The target is a heavy-metal-associated domain-containing protein from a Planctomycetaceae bacterium.

Target sequence: MRYVIAGLAACLFAGAVQAGDVTVKGVHLCCGKCVKGATAALEGAEGVSGLTIDKDAGSIVFQAESSEVAQNAIAELAKAGFAGRATLGEERIKLPKINVKKGTTSNEFAIKDVHLCCGGCVNGVKEALEDVEGISEVAGDMEKSVVTIKGDGVDVRKAVQALRKAGFNGTPDLGS

Starting nanobody binder, numbered sequentially along its chain: EVQLVESGGGLVQAGGSLRLSCVASGITDDLDAMAWYRQPPGNERDWVATILPRKTMYADSVKGRFTVSRDNAKNTLYLQMNSLEPEDTATYYCWDMVHSIWGQGTLVTVSS

Predicted complex (target, then binder):
Amino acid sequence: MRYVIAGLAACLFAGAVQAGDVTVKGVHLCCGKCVKGATAALEGAEGVSGLTIDKDAGSIVFQAESSEVAQNAIAELAKAGFAGRATLGEERIKLPKINVKKGTTSNEFAIKDVHLCCGGCVNGVKEALEDVEGISEVAGDMEKSVVTIKGDGVDVRKAVQALRKAGFNGTPDLGS
Amino acid sequence: EVQLVESGGGLVQAGGSLRLSCVASGITDDLDAMAWYRQPPGNERDWVATILPRKTMYADSVKGRFTVSRDNAKNTLYLQMNSLEPEDTATYYCWDMVHSIWGQGTLVTVSS
């Protein structure tokens, strides 16, 4: 039997969060190593069941016991370097906030914890950043899971947002 | 050219047991991320079980009755189905997440 439908579950659990199906679309899953990375990110998540991945569709599907479980699962995927458009039923689940002030620019910075499982991932990152204004160089280090960006006045948040649109996530590091 | 072939389906009385096999060919590594689905007659494909390197997951309707396992030396995924009920009647499919392929399915019919 499937999880309880959100409408009825909301009535039965005063103040409780919704259980149901989570669908994550637009995830960059170009190889089997991407699939293994995404499954590893969610393997230990409590309250997650029905985990399946369709690499060719770029989708991850699972069932969450609550909206809190769903939100935590999306945060775990993001921490592992995966981004996508996530819904619980029909409700959108947002990715974690980009912890960089709006308008922050840099001529050289890194984005850490990006899933760079294979050459296809590195190429996907380069393509995602292609239209970001000011970028002159993008390098991916698969061993360290780090993307390095050089340019002139590059908007840091826009770079992360471009990665997210392509199904990648990462944490900017401005420490140089 | 990874291929999945299910077998072990058939007709069984309610309360009986069956063991399904899903043999993978053309793979170069293990069966890390696999799932069983089933499609009851006239219905959509429903998730049954998932097996990951360190975790298994089951649909509520089969929990306690079905067990998923694998034998990587034989490139085979198994579904042990016990205490079968007429509602378990379906075509059973295996799904390889890493290679993004379905098997052809094997029919299980549970009579009352």

Every structure here, and every gain, loss or tie in binding, is computed rather than measured.

If the binder carried R54Y and K55Y, would its predicted binding get stronger? No, it would weaken. Both CDR2 positions keep their backbone hydrogen bonds to the target's E43, and the tyrosines lie against target E43 and G44. However, the binder's K55 also donates hydrogen bonds to the backbone of target E43 and A45. Y55 loses these, which may explain the decline.

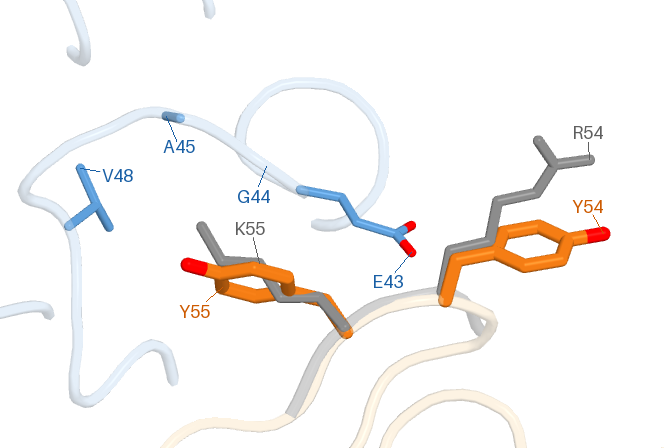
K55Y and R54Y beside target E43, G44, A45 and V48, with old side chains gray, new ones orange and target residues blue. The close-ups each come from a single predicted structure, whose polar contacts are dashed; some don't hold up in repeat predictions, and the text doesn't count them.

Evaluate L52N with V98D: is the predicted binder better, worse or equivalent? Much worse, with no reliable pose. In the parent sequence, L52 in CDR2 rests on target T39 and E43, and V98 in CDR3 on target G32 and K36. Polar replacements probably suit these helical surfaces poorly, though either mutation could be responsible.

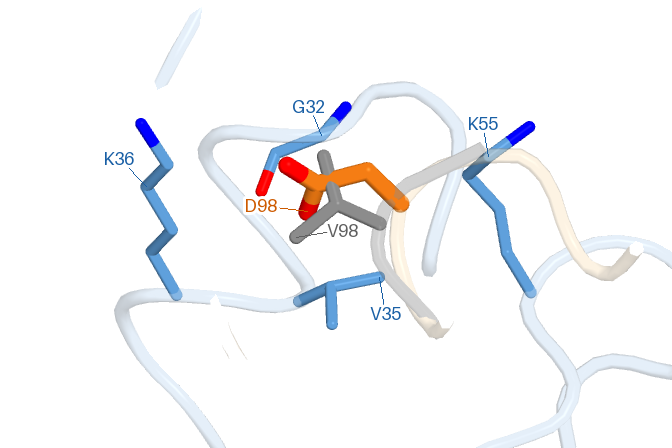
V98D near target G32, V35, K36 and K55, with the mutant laid onto the parent's pose.

How should the D30W, R54H mutant rank against the parent sequence in predicted binding? About level. Position 30 in CDR1 has no steady target contact as either residue. H54 keeps the backbone hydrogen bond to target E43 and adds packing there, while the binder's W47 loses touch with target S49.

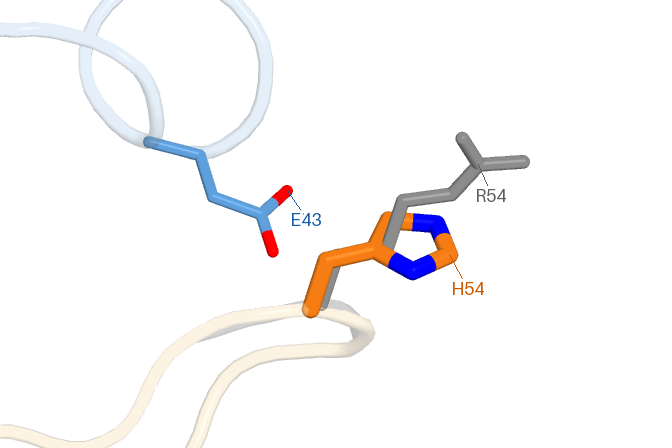
R54H beside target E43.

Do D32S and M97L strengthen predicted binding? No, it gets far weaker, and the binder cannot be placed with confidence. Serine removes the CDR1 salt bridge from D32 to target K36. Leucine, shorter and branched, may fit target strand residues T52 and I53 less well than the flexible M97 of CDR3.

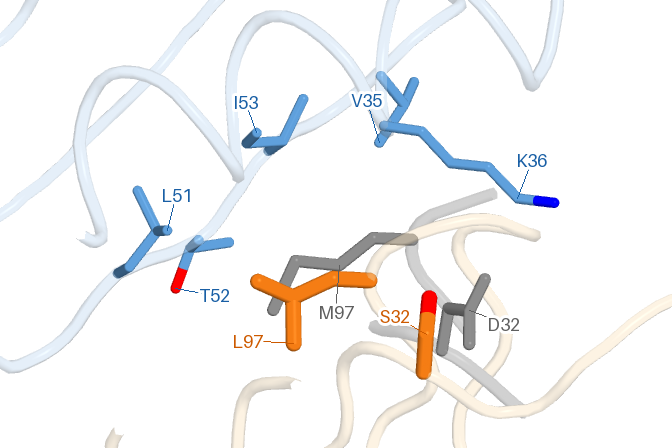
M97L and D32S near target V35, K36, L51, T52 and I53.

If the binder carried D32Y and T50H, would it be expected to bind more tightly? No, far more weakly. Y32 trades the salt bridge for packing on target K36 and T39. H50 in CDR2 keeps threonine's hydrogen bond to the target's L51 backbone and presses against target G50 and L51. Elsewhere, the binder's W47 and M57 lose contact with target S49 and L51 respectively, and its W95 loses a hydrogen bond to the target's I53 backbone. The larger residues may unseat the binder from this strand.

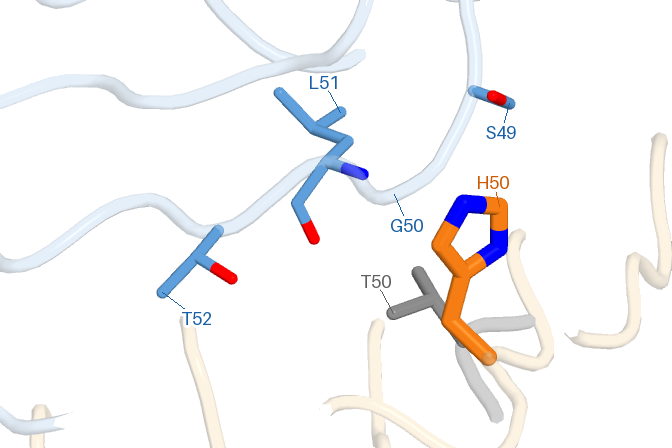
T50H beside target S49, G50, L51 and T52.

Is a binder with L52Q and S100Y predicted to be better, worse or equivalent? Much worse, and its pose is uncertain. Glutamine puts a polar group where leucine covers target T39 and E43. In CDR3, the small S100 touches target K55 and hydrogen-bonds to target D56, a spot where tyrosine may be too bulky.

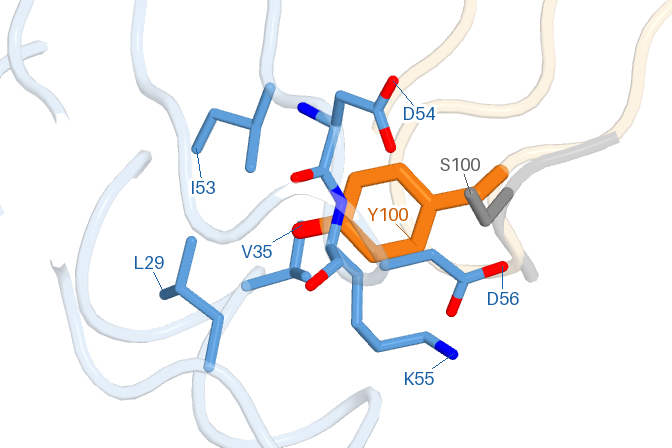
S100Y near target D54, K55 and D56, with the mutant laid onto the parent's pose.

Where should the D32Q, L52Y mutant rank in predicted binding? Far below the parent sequence, with no trustworthy pose. Glutamine lacks the charge that pairs the binder's D32 with target K36, and tyrosine may crowd the space that leucine fills against target T39 and E43.

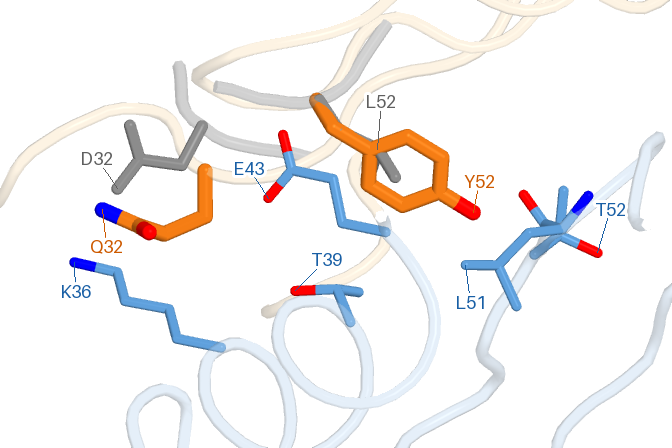
L52Y and D32Q near target K36, T39 and E43, with the mutant laid onto the parent's pose.

Do D29N and D32E strengthen modelled binding? No, it stays about the same. Position 29 in CDR1 gives up its salt bridge to target K36, but the binder's D30 forms one instead. E32 keeps its own bridge and also lies against that lysine. The loop's acidic residues seem able to stand in for one another.

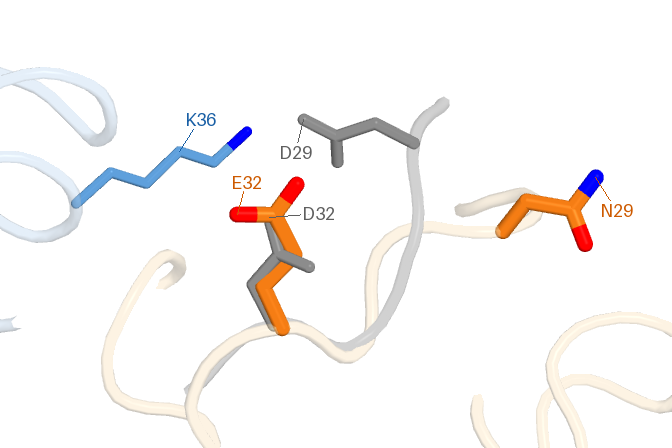
D32E and D29N beside target K36.

With D32P and M97E, would predicted binding get stronger? No, it would weaken sharply, leaving no dependable pose. Proline removes a charge partner for target K36 and constrains CDR1. Glutamate brings a charge to where methionine lies on target T52 and I53. Both are plausible costs, and this mutant cannot separate them.

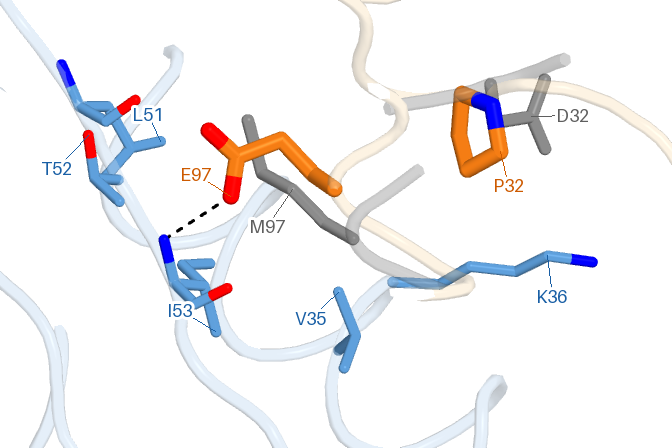
M97E and D32P near target V35, K36, L51, T52 and I53.

Evaluate D29Y with S100H: is the expected binding better, worse or equivalent? Much worse, and the model finds no convincing placement. Tyrosine cannot form the salt bridge of the binder's D29 to target K36, and histidine puts a ring where serine fits beside target K55 and D56.

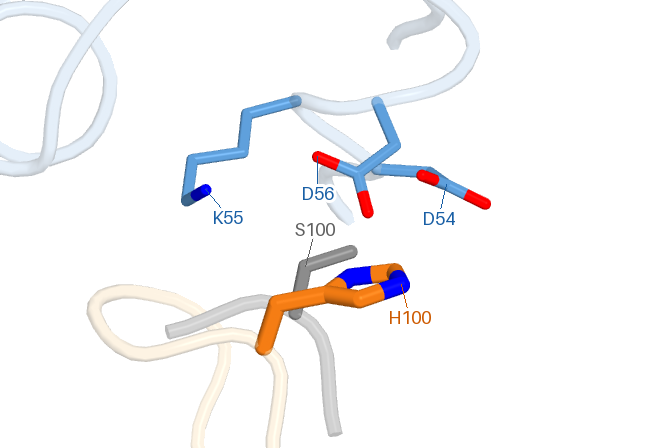
S100H near target D54, K55 and D56.

How should the D29Y, S100T mutant rank in predicted binding? Below the parent sequence. Y29 makes no steady contact, although the binder's D30 picks up the bridge to target K36. T100 touches target D56 but loses serine's hydrogen bond to it and the contact with target K55. Only position 100 differs from the previous mutant, so threonine is tolerated better than histidine, perhaps because it is smaller.

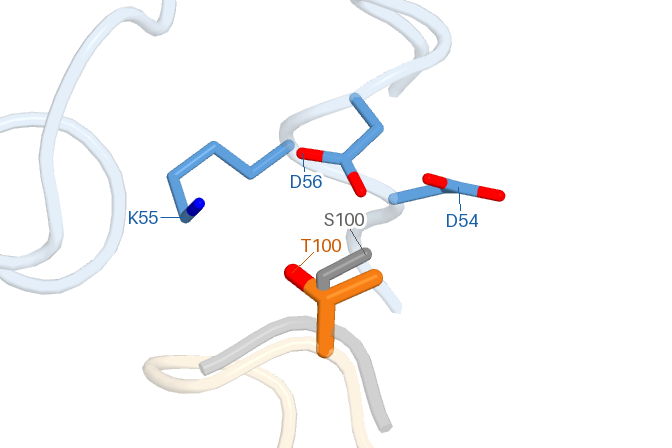
S100T beside target D54, K55 and D56.

Do D29G and K55P strengthen predicted binding? No, it drops steeply, and the pose becomes unreliable. Glycine removes a salt bridge to target K36. Proline has neither a backbone NH nor lysine's amino group, so it probably dismantles the hydrogen bonds from the binder's position 55 to target E43 and A45.

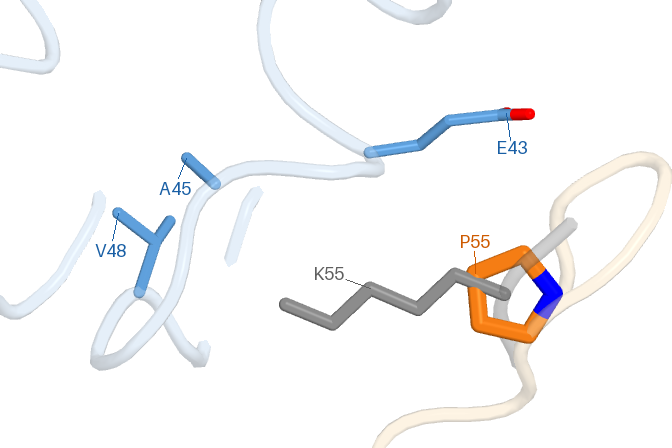
K55P near target E43, A45 and V48.

If the binder carried R54S and K55R, would its predicted binding get stronger? Yes, and this mutant becomes the parent sequence. S54 keeps the backbone hydrogen bond to target E43 and adds one from its hydroxyl. R55 retains lysine's contacts and also bonds to the backbone of target V48. Arginine's several donors seem well suited to the carbonyls where the target's helix ends, though either mutation may contribute.

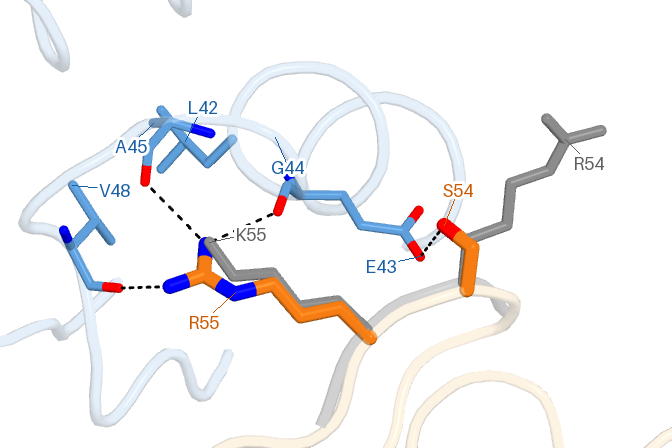
K55R and R54S beside target L42, E43, G44, A45 and V48.

Do P53K and V98I make a better, worse or equivalent binder in the prediction? An equivalent one. P53 in CDR2 only grazes target E43, whereas K53 forms a backbone hydrogen bond to it. I98 adds target V35 to valine's contacts with target G32 and K36. The binder's D32 loses its salt bridge to that lysine, possibly offsetting these additions.

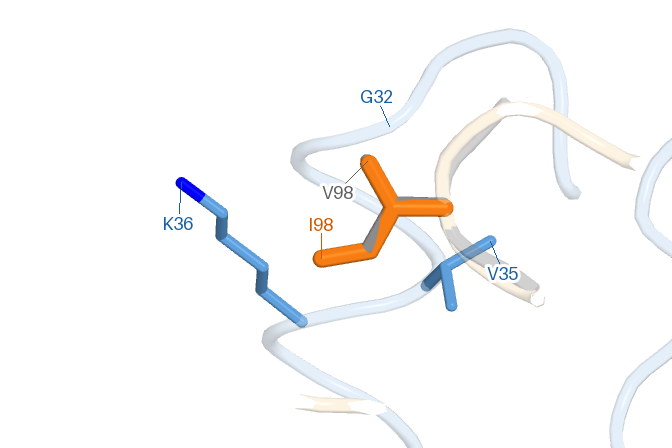
V98I beside target G32, V35 and K36.

How should the P53V, Y58L mutant rank in predicted binding? Above the parent sequence, which it replaces. Like lysine, V53 supplies the backbone NH that proline lacks and bonds to target E43. Position 58 in CDR2 has no steady contact before or after. The binder's M57 gains contact with target G50, while its W47 leaves target S49. The new hydrogen bond may help, but it also appears in the previous, neutral mutant, so the contacts do not fully explain the gain.

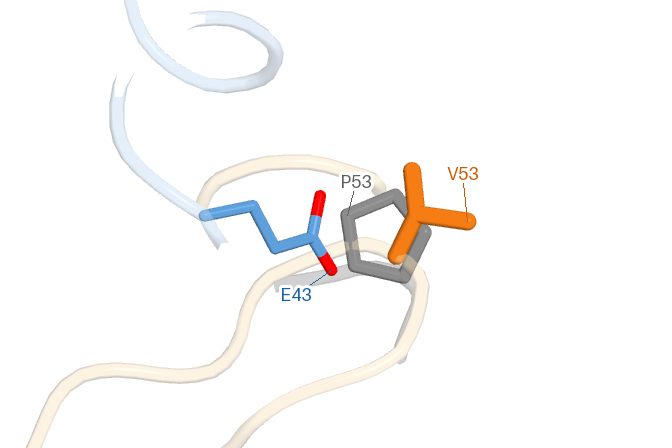
P53V beside target E43.

Do L52G and S54G strengthen computed binding? No, it gets weaker. G52 scarcely reaches target T39 and E43, and G54 keeps only its backbone bond to that glutamate. The binder's V53 now rests on target K36 and T39, and its M57 on target E43. Meanwhile, its R55 loses a hydrogen bond each to target E43 and A45, and its D29 loses the bridge to target K36. Two glycines probably let CDR2 shift out of place.

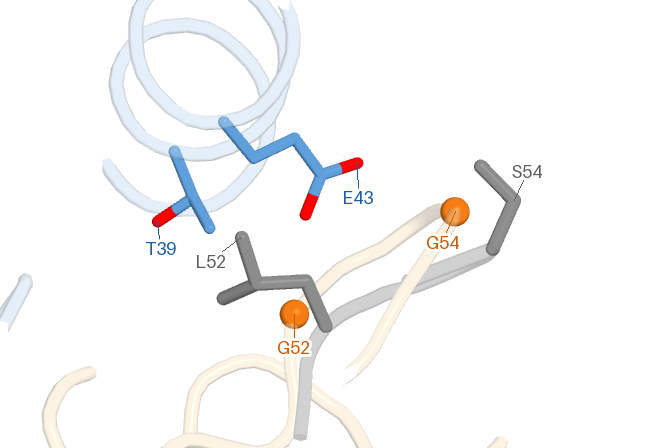
L52G and S54G near target T39 and E43, with the parent laid onto the mutant's pose.

With D29E and S54T, would predicted binding get stronger? No, it would stay about the same. Threonine preserves both of serine's hydrogen bonds to target E43. E29 merely brushes target K36, suggesting again that a salt bridge from this position is dispensable.

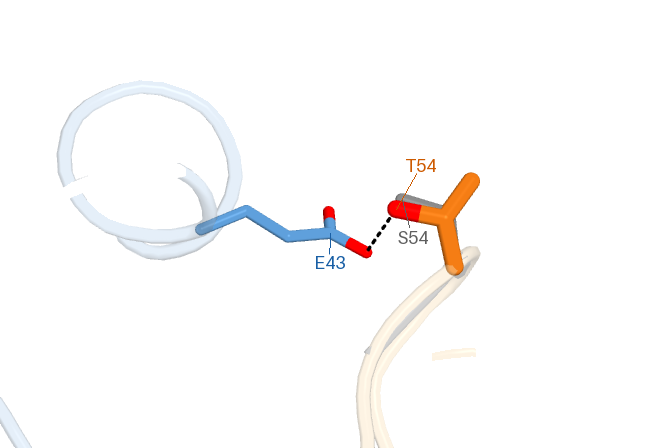
S54T beside target E43.

Evaluate D29M with S54H: is the predicted binder better, worse or equivalent? Better, and both mutations are kept. M29 has no steady contact, while H54 keeps the backbone bond to target E43 and exchanges the hydroxyl bond for packing. The binder's D30 now lies against target K36, its V98 reaches target V35, and its S100 bonds to target D54. The gain may come from these adjustments elsewhere, since histidine at 54 is also part of an earlier neutral mutant.

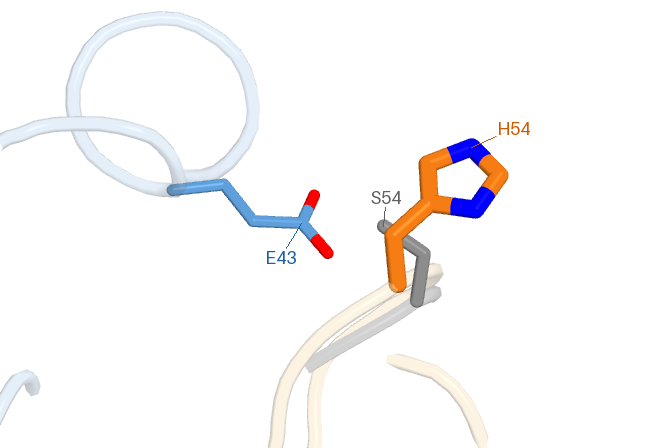
S54H beside target E43, with the parent laid onto the mutant's pose.

This mutant is the best overall, with a confidently modelled interface and far stronger predicted binding than the start. It differs from the starting binder by D29M, P53V, R54H, K55R and Y58L.

Final sequence: EVQLVESGGGLVQAGGSLRLSCVASGITMDLDAMAWYRQPPGNERDWVATILVHRTMLADSVKGRFTVSRDNAKNTLYLQMNSLEPEDTATYYCWDMVHSIWGQGTLVTVSS

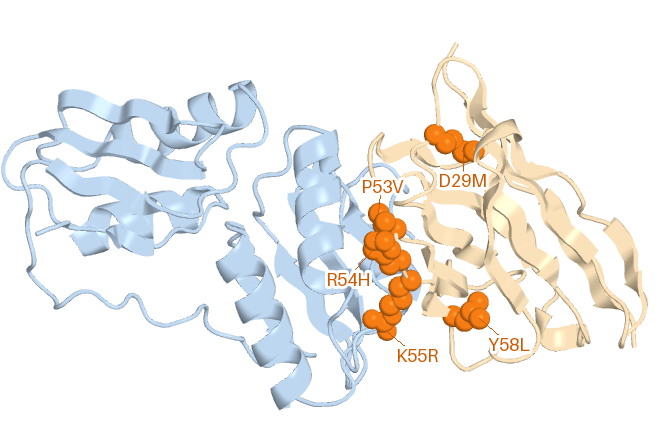
The final complex, with the target pale blue, the binder pale orange and side chains that differ from the start as orange spheres.

The predictions favor a binder whose CDR2 surrounds target E43 with backbone hydrogen bonds from positions 53 to 55. That means leucine at 52 for packing, no proline at 53 or 55, and arginine at 55 to reach the backbone of target E43, A45 and V48. Position 54 accepts serine, threonine or histidine.

Along target S49 to D54, the favored designs keep the binder's Y37, W47, T50, M57, W95 and M97, which combine aromatic and methionine packing with a few hydrogen bonds. They have valine or isoleucine at 98 against target G32 and V35, and a small serine at 100 beside target D54 to D56.

Target K36 appears to want an acidic partner in CDR1, supplied by D30 in the final design. The binder's D29 is replaceable, but every mutant without an acid at 32 fares much worse, even though the final D32 makes no steady contact. The predictions also argue against replacing the binder's L52 or M97, adding a charge at 98, or placing rings at 50 or 100. Because all mutations come in pairs, these single-position preferences remain inferences.